The starting design is a 94-residue helical minibinder that rests its second and third helices against a GTP-dependent dephospho-CoA kinase from a Thermoproteota archaeon. All structures and binding effects described here are computed, and none has been measured.

Target sequence: MLLKGNELVVDVKLRDECRAILAKPRGPLRKSLGAEVFRGCRLIVAVGDRVSASLVEAGVEPDVAIVDMMEKRERVDLPALLLGRRVIETGNPAGTITREAWRSVQDAIAAAIGGEKVTVLVDGEEDLLGFPAVILSPIDAAVVYGQPGRGAVVVRVDEERRTEAIELLERCFEPYGQWGN

Starting binder: GREEFRRRAERYYERSERYLDEVERYLDAAGGVSKEELRRRAFAVGEEISELNREHKRIEREFPELIDDETDDRFDELYRRQHQVLLRFIRLLN

Modelled complex:
């Protein structure tokens, strides 16, 4: 088991055979991300530079933004996501979820529940951090991530969505670094 | 046309580079500046960066066929510098 409670017990990497499984959207696809999409949600967690930029452009401030900001073609309004927000920096190599990044997302969500606006700034790649975003967010949070060429996926967190994310994590990831011998 | 694009793009580059040079000089000399003063300056810098990005988007919208690889590379470098100066403020304010 890769999780003990809400904690990742080891760094993990994505199994190559699961890339196609993870390409399937796990919630409704949206072409626009206006405020009406988030009516009644407890928290907005954005995963990815493009999604975060789209929310800001629509006048929707994410409570948590998980971004790397190194994506040249996804030029976001940097001040909107960096200034006046708590910034947590973390590493997360491509194709992985590290314990450091998991804990950073956990800390960001906890702070956001407390009323803060938080940016998790990732050195590496942030797309797989949708897993801790869904697993660790409270019920009725909205986790938003991009689907290349198809728009944005909005996951409204409930117990079923959380259970599915945990099952996919256990199925599609394997320990990294501790088993590299 | 081409001549108007060239003037707009070059003016944008010069304005952006001059401003970012100014911000970098400020940050290089910011030892001893209070967090309150740093916060005020960071916000002002953020507003100017947002205005620069709006002009960038206007140029792309008005002259989409004239954005070549060289132009994109120059715009990308300015974006990287914007990111770096904002991170410097954030790290000083922590």
């Amino acid at each position: 088991m890769l999780l003990k409670g809400n904690e990742l017990v080891v760094d993990v990497k994505l199994r190559d055979e699961c890339r196609a499984i993870l390409a399937k959207p796990r919630g409704p696809l949206r072409k626009s991300l206006g405020a009406e999409v988030f009516r009644g949600c407890r928290l907005i967690v954005a995963v990815g530079d493009r999604v975060s930029a789209s929310l800001v452009e629509a006048g929707v401030e994410p409570d948590v933004a998980i971004v790397d900001m190194m994506e040249k073609r996804e030029r976001v309004d940097l001040p909107a996501l960096l200034l006046g927000r708590r910034v947590i920096e973390t590493g997360n190599p491509a194709g992985t979820i590290t314990r450091e990044a998991w804990r950073s997302v956990q800390d960001a969500i906890a702070a956001a529940i407390g009323g803060e606006k938080v940016t998790v700034l990732v050195d590496g790649e942030e797309d797989l951090l949708g897993f801790p975003a869904v697993i660790l967010s409270p019920i009725d949070a909205a986790v938003v991530y991009g689907q290349p060429g198809r728009g944005a996926v909005v996951v409204r967190v409930d117990e079923e969505r959380r259970t599915e994310a945990i099952e996919l994590l256990e199925r599609c990831f394997e320990p990294y670094g501790q088993w590299g011998n | 046309g081409r001549e108007e694009f060239r003037r707009r793009a070059e003016r944008y580059y010069e304005r952006s580079e001059r401003y970012l040079d100014e911000v970098e000089r400020y940050l290089d000399a910011a030892g001893g500046v209070s967090k309150e003063e740093l916060r005020r300056r960071a916000f002002a810098v953020g507003e100017e960066i947002s205005e620069l990005n709006r002009e960038h988007k206007r140029i792309e919208r008005e002259f989409p066929e004239l954005i070549d690889d060289e132009t994109d590379d120059r715009f990308d470098e300015l974006y990287r510098r914007q990111h770096q100066v904002l991170l410097r403020f954030i790290r000083l304010l922590n």

On helix 3, binder His83, Leu86, Leu87 and Ile90 cover a hydrophobic patch that includes target Met69, Leu78, Pro79, Leu82, Leu83, Val87 and Leu121. Target Arg75, on a loop, is surrounded by binder His56, Glu60, Asp76 and Tyr79. Binder Lys57 and Arg91 form salt bridges with target Glu57 and Glu89, respectively. Each round swaps binder residues in the template, the best design so far.

What does Leu87Asn do on helix 3?

Result: It is predicted to weaken binding greatly. Binder Leu87 lies against target Leu121, whereas the asparagine variant cannot be placed on the target with confidence. A polar amide probably suits this greasy spot poorly, though there are no reliable new contacts to inspect.

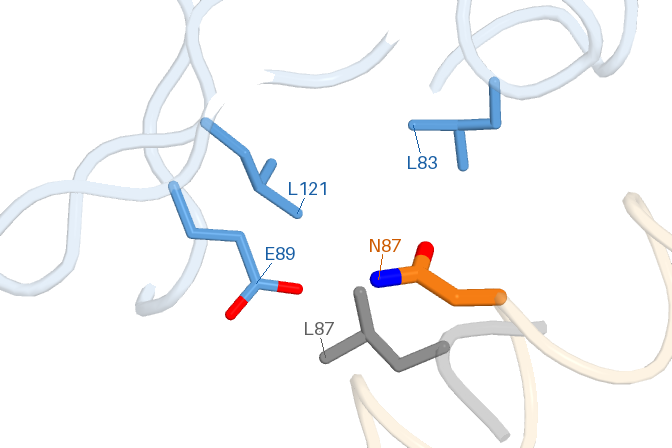
Leu87Asn near target Leu83, Glu89 and Leu121, with the old side chain gray, the new one orange and target residues blue. Here and below, any dashes link polar atoms that lie close in one sampled model; the text goes by what most predictions agree on, which may be fewer bonds.

How do Tyr79Arg and Ile90Gln fare together on helix 3?

Result: This is a poorer predicted binder. Arg79 keeps the tyrosine's hydrogen bond to the backbone of target Val76 but stops packing against target Arg75, which also loses its salt bridge to binder Asp76. Gln90 holds target Val87 but gives up Leu82. Either swap could be responsible.

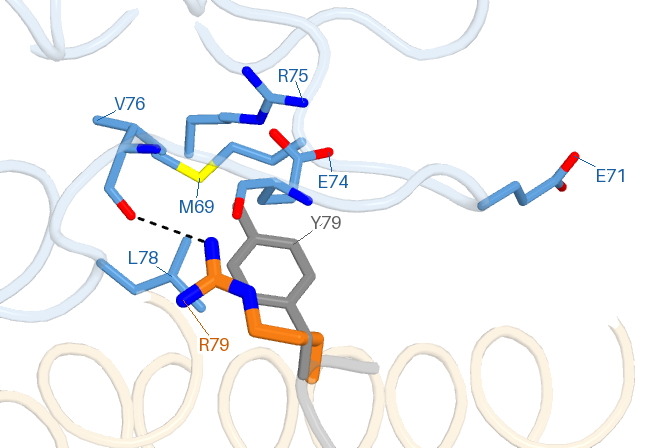
Tyr79Arg beside target Arg75, Val76 and Leu78.

What happens with two bulkier residues, Ile49Phe on helix 2 and Asp76Trp on helix 3?

Result: Predicted binding is about the same, so the template stays. Phe49 only grazes target Pro79, where isoleucine sat snugly. Trp76 trades a salt bridge with target Arg75 for packing against target Met70, Arg73 and Arg75. Gains and losses may cancel.

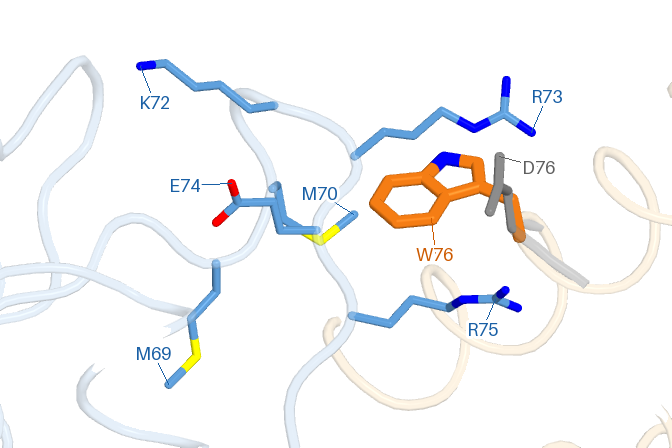
Asp76Trp with target Met70, Arg73 and Arg75.

And two smaller residues on helix 3, His83Asn and Ile90Val?

Result: The pair is predicted to strengthen binding and enters the template. Asn83 keeps target Met69 while letting go of Met70 and Leu78. Val90 still covers target Leu82 and Val87. Elsewhere, binder Phe43 gains target Gly84, and binder Tyr79 leaves target Leu78. Smaller side chains may let the helices settle better, but neither swap can be credited alone.

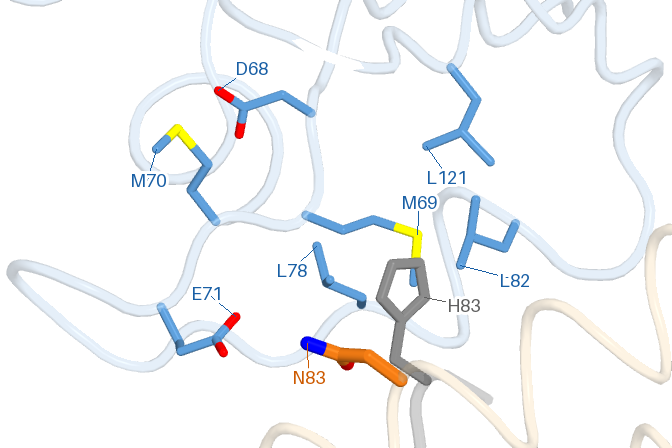
His83Asn among target Met69, Met70 and Leu78.

Does Leu38Ile, on helix 2, make a difference?

Result: Predicted binding hardly moves, and the swap is set aside. Neither side chain makes lasting contact with the target, which fits a neutral exchange of similar hydrophobic residues.

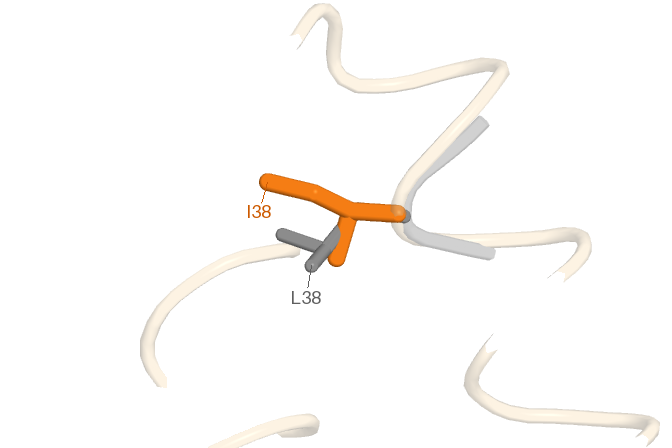
Leu38Ile, with no target residue close enough to be drawn.

What about Asp76Asn with Asn83Thr, both on helix 3?

Result: Together they give a poorer predicted binder. Asn76 touches target Lys72 and hydrogen-bonds to target Arg75, but without a charge it cannot form the salt bridge. Thr83 merely brushes target Met69, where asparagine packed, and binder Asn53 loses a hydrogen bond to target Asp77. Since a design with Trp76 held level, the missing charge may not be the whole explanation.

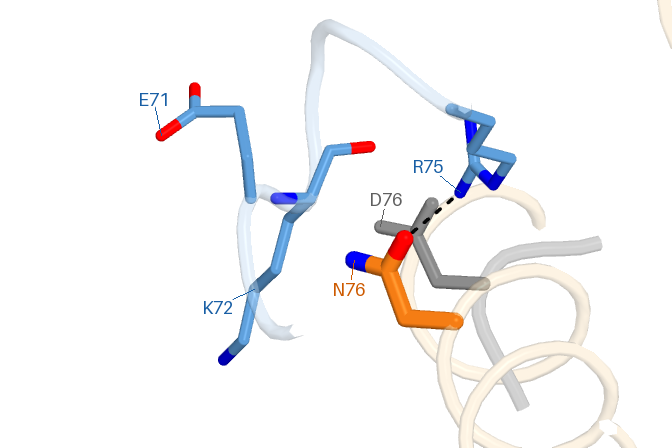
Asp76Asn near target Glu71, Lys72 and Arg75.

How does Tyr79Arg behave alone in the current template?

Result: The swap is predicted to weaken binding. Like tyrosine, arginine lies against target Arg75 and bonds to the target's Val76 backbone, and it adds a bond to the Arg75 backbone. However, binder Asn83 shifts from target Met69 to Leu78, and a backbone hydrogen bond between binder Asp72 and target Arg75 disappears. Both Arg79 variants disturb neighboring contacts, suggesting that the neutral ring fits this site better.

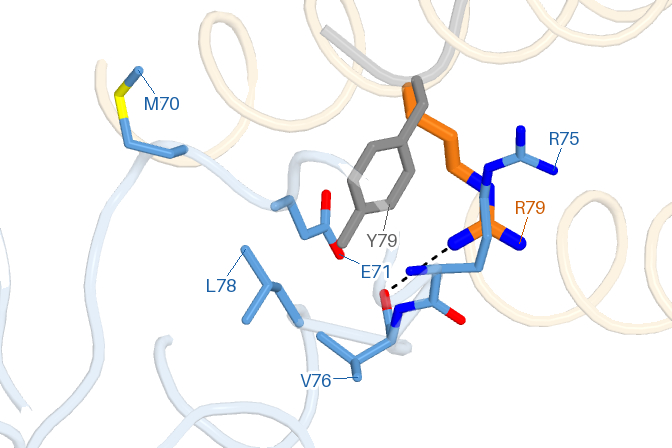
Tyr79Arg alongside target Glu71, Arg75, Val76 and Leu78.

Leucine and isoleucine are isomers, so what does Leu86Ile do on helix 3?

Result: Predicted binding weakens. Binder Leu86 nestles among target Leu78, Pro79, Leu82 and Leu83. Isoleucine keeps the last two and picks up Met69, but misses Leu78 and Pro79, and the salt bridge from binder Lys57 to target Glu57 breaks. Branching closer to the backbone seems to give the wrong shape for this hollow.

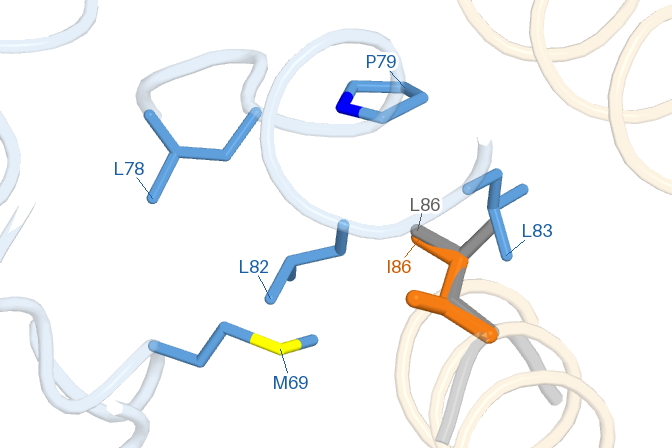
Leu86Ile with target Met69, Leu78, Pro79, Leu82 and Leu83.

What follows from Phe43Val and Glu60Phe on helix 2?

Result: The design is a poorer predicted binder. Val43 no longer reaches target Leu83 and Gly84, which the phenylalanine covered. Phe60 replaces a salt bridge to target Arg75 with a glancing touch. Both losses plausibly contribute.

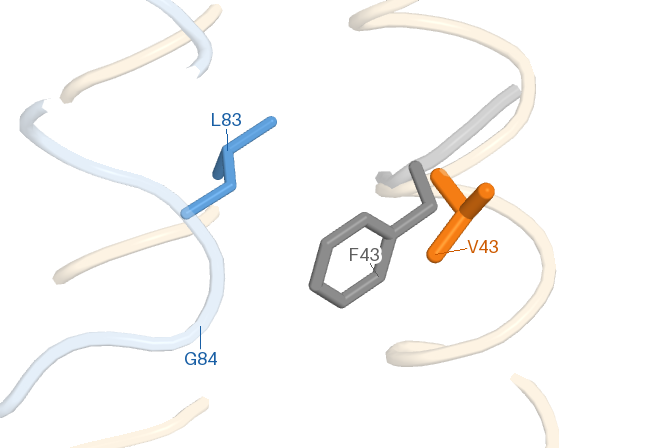
Phe43Val opposite target Leu83 and Gly84.

How does the template respond to Tyr19Phe on helix 1 and Glu47Asp on helix 2?

Result: It becomes a better predicted binder, and both swaps are carried forward. One removes a hydroxyl and the other shortens an acidic side chain. Neither position touches the target consistently, before or after, so the contacts do not explain the gain.

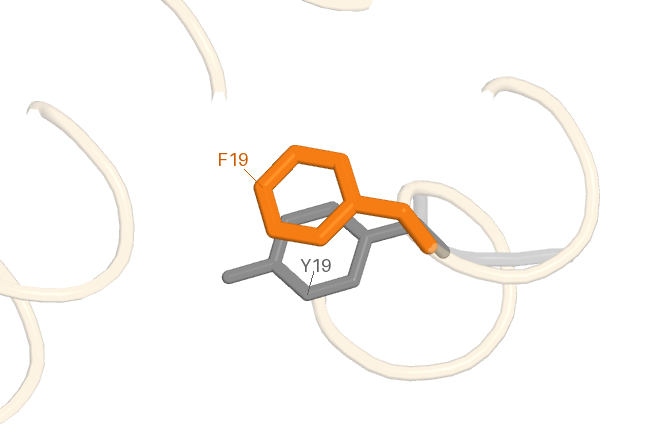
Tyr19Phe, with no target residue near enough to appear.

What if Ala42Trp adds bulk on helix 2 while Leu86Ala removes it from helix 3?

Result: The combination is predicted to weaken binding sharply. Trp42 spreads over target Pro79, Leu82 and Leu83, where alanine only skimmed Leu83. Ala86 retains just faint contact with target Leu78 and Leu82, and binder Tyr79 loses its bond to the target's Val76 backbone. The tryptophan apparently cannot stand in for the leucine, and may itself get in the way.

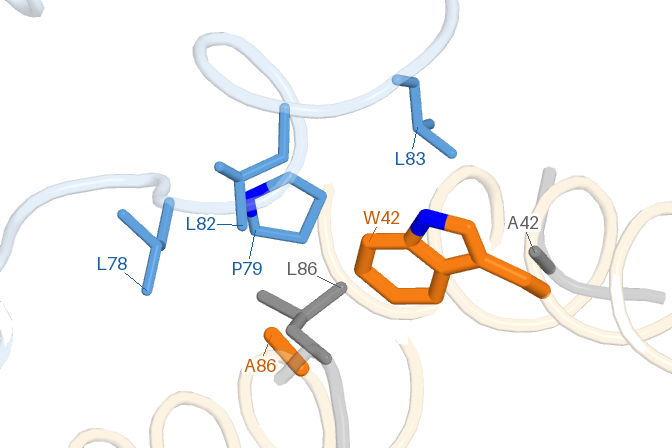
Leu86Ala and Ala42Trp around target Leu78, Pro79, Leu82 and Leu83.

What comes of Lys57Arg on helix 2?

Result: Predicted binding is essentially unchanged, and lysine stays. The salt bridge to target Glu57 gives way to slight contact with target Glu57 and Asp77, so that bridge seems to contribute little.

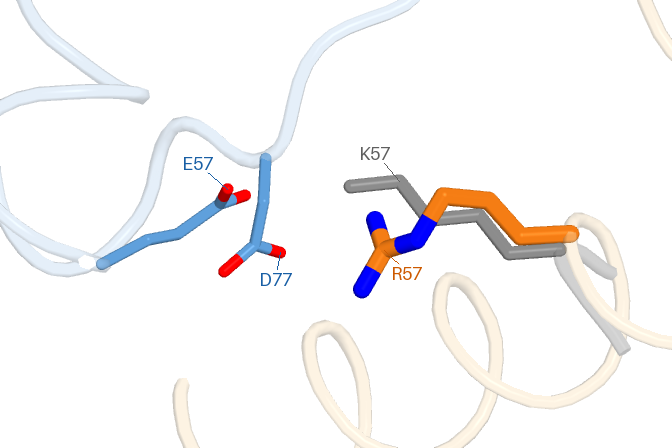
Lys57Arg near target Glu57 and Asp77.

Where do Asn53Ser on helix 2 and Arg91Glu on helix 3 lead?

Result: They yield a much poorer predicted binder. The shorter Ser53 loses the hydrogen bond to target Asp77. Glu91 puts a negative charge next to target Glu89, where arginine formed a salt bridge. Binder Val90 also slips off target Leu82. Repulsion is a likely cause, although the swaps are not separated.

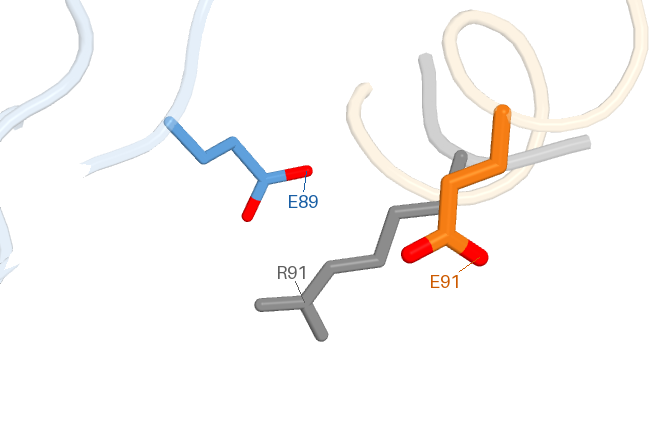
Arg91Glu beside target Glu89.

How about Phe43Leu on helix 2 with Arg91His on helix 3?

Result: Predicted binding holds level, and neither swap is kept. Leu43 still packs against target Leu83, now joined by binder Ala42, though it misses target Gly84. His91 hydrogen-bonds to target Glu89, suggesting that a hydrogen bond donor can substitute for the salt bridge.

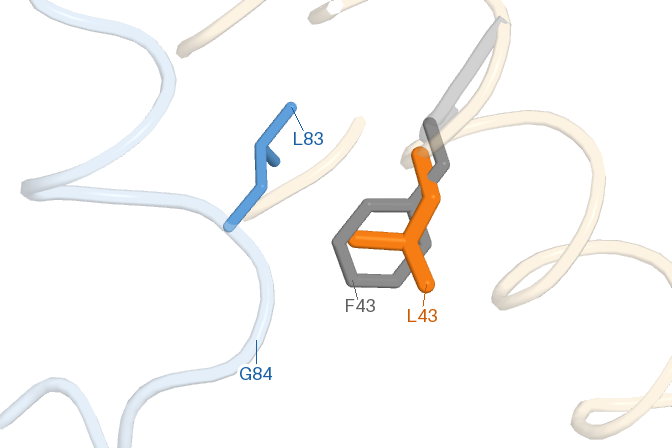
Phe43Leu next to target Leu83 and Gly84.

What does His56Arg do on helix 2?

Result: This swap is predicted to strengthen binding and joins the template. Histidine packs against target Arg75 and hydrogen-bonds to it. Arginine keeps the packing and bonds to that residue's backbone, while binder Phe75 gains contact with it too. Two positive charges now sit close together, but the binder's nearby Glu60, Asp72 and Asp76 may offset the repulsion.

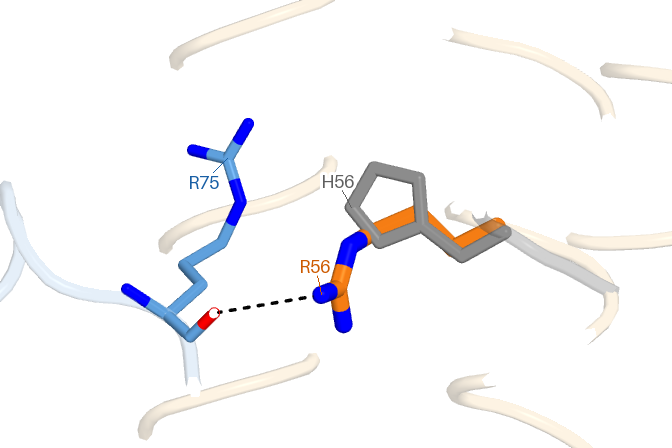
His56Arg against target Arg75.

How does the flexible side chain of Leu86Met fare on helix 3?

Result: This is a far poorer predicted binder. Methionine keeps target Pro79 and Leu83 but loses Leu78 and Leu82. Like isoleucine and alanine, it covers only part of the leucine's hollow, which suggests that hydrophobicity alone is not enough.

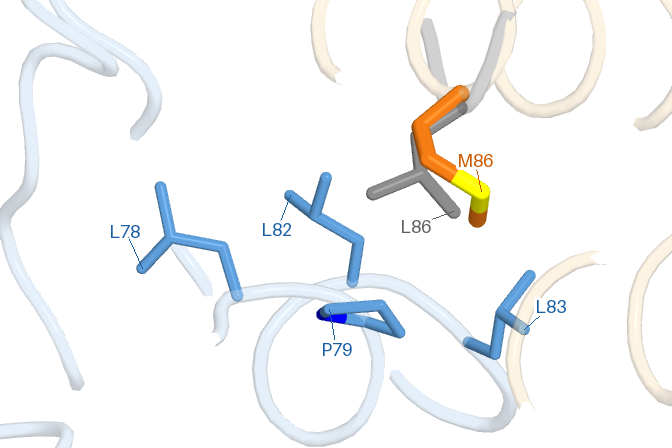
Leu86Met among target Leu78, Pro79, Leu82 and Leu83.

The best design overall carries Tyr19Phe, Glu47Asp, His56Arg, His83Asn and Ile90Val. It is a far better predicted binder than the starting design, and its interface is modelled with confidence.

Final binder: GREEFRRRAERYYERSERFLDEVERYLDAAGGVSKEELRRRAFAVGDEISELNRERKRIEREFPELIDDETDDRFDELYRRQNQVLLRFVRLLN

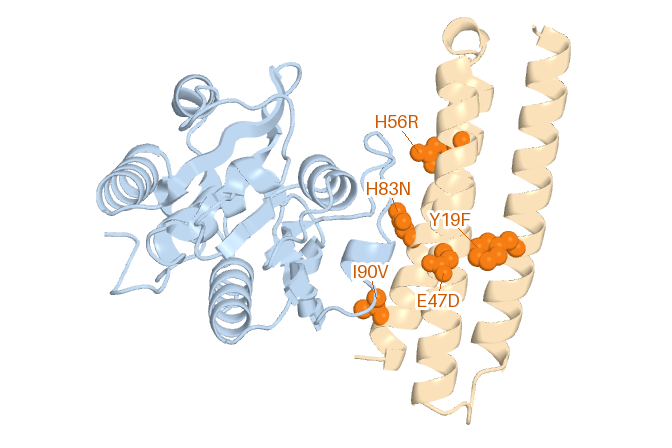
The final complex, with the target pale blue, the binder pale orange and the side chains that differ from the start shown as orange spheres.

Against this target, the predictions favor a closely fitted hydrophobic face on helix 3. That means leucine at binder position 86, between target Leu78, Pro79, Leu82 and Leu83, and leucine rather than polar asparagine at 87. Compact Asn83 and Val90 are favored as a pair, while phenylalanine or leucine at binder position 43 reaches target Leu83.

Around target Arg75, the predictions favor binder Arg56 and Tyr79, which combine packing with hydrogen bonds to the loop's backbone, supported by acidic Glu60, Asp72 and Asp76. Hydrogen bond donors suit the target's acids, with binder Asn53 facing Asp77 and arginine or histidine at binder position 91 facing Glu89. The changes to avoid are reshaping or shrinking binder Leu86, making position 87 polar, putting arginine at 79 and, probably, placing a negative charge at 91.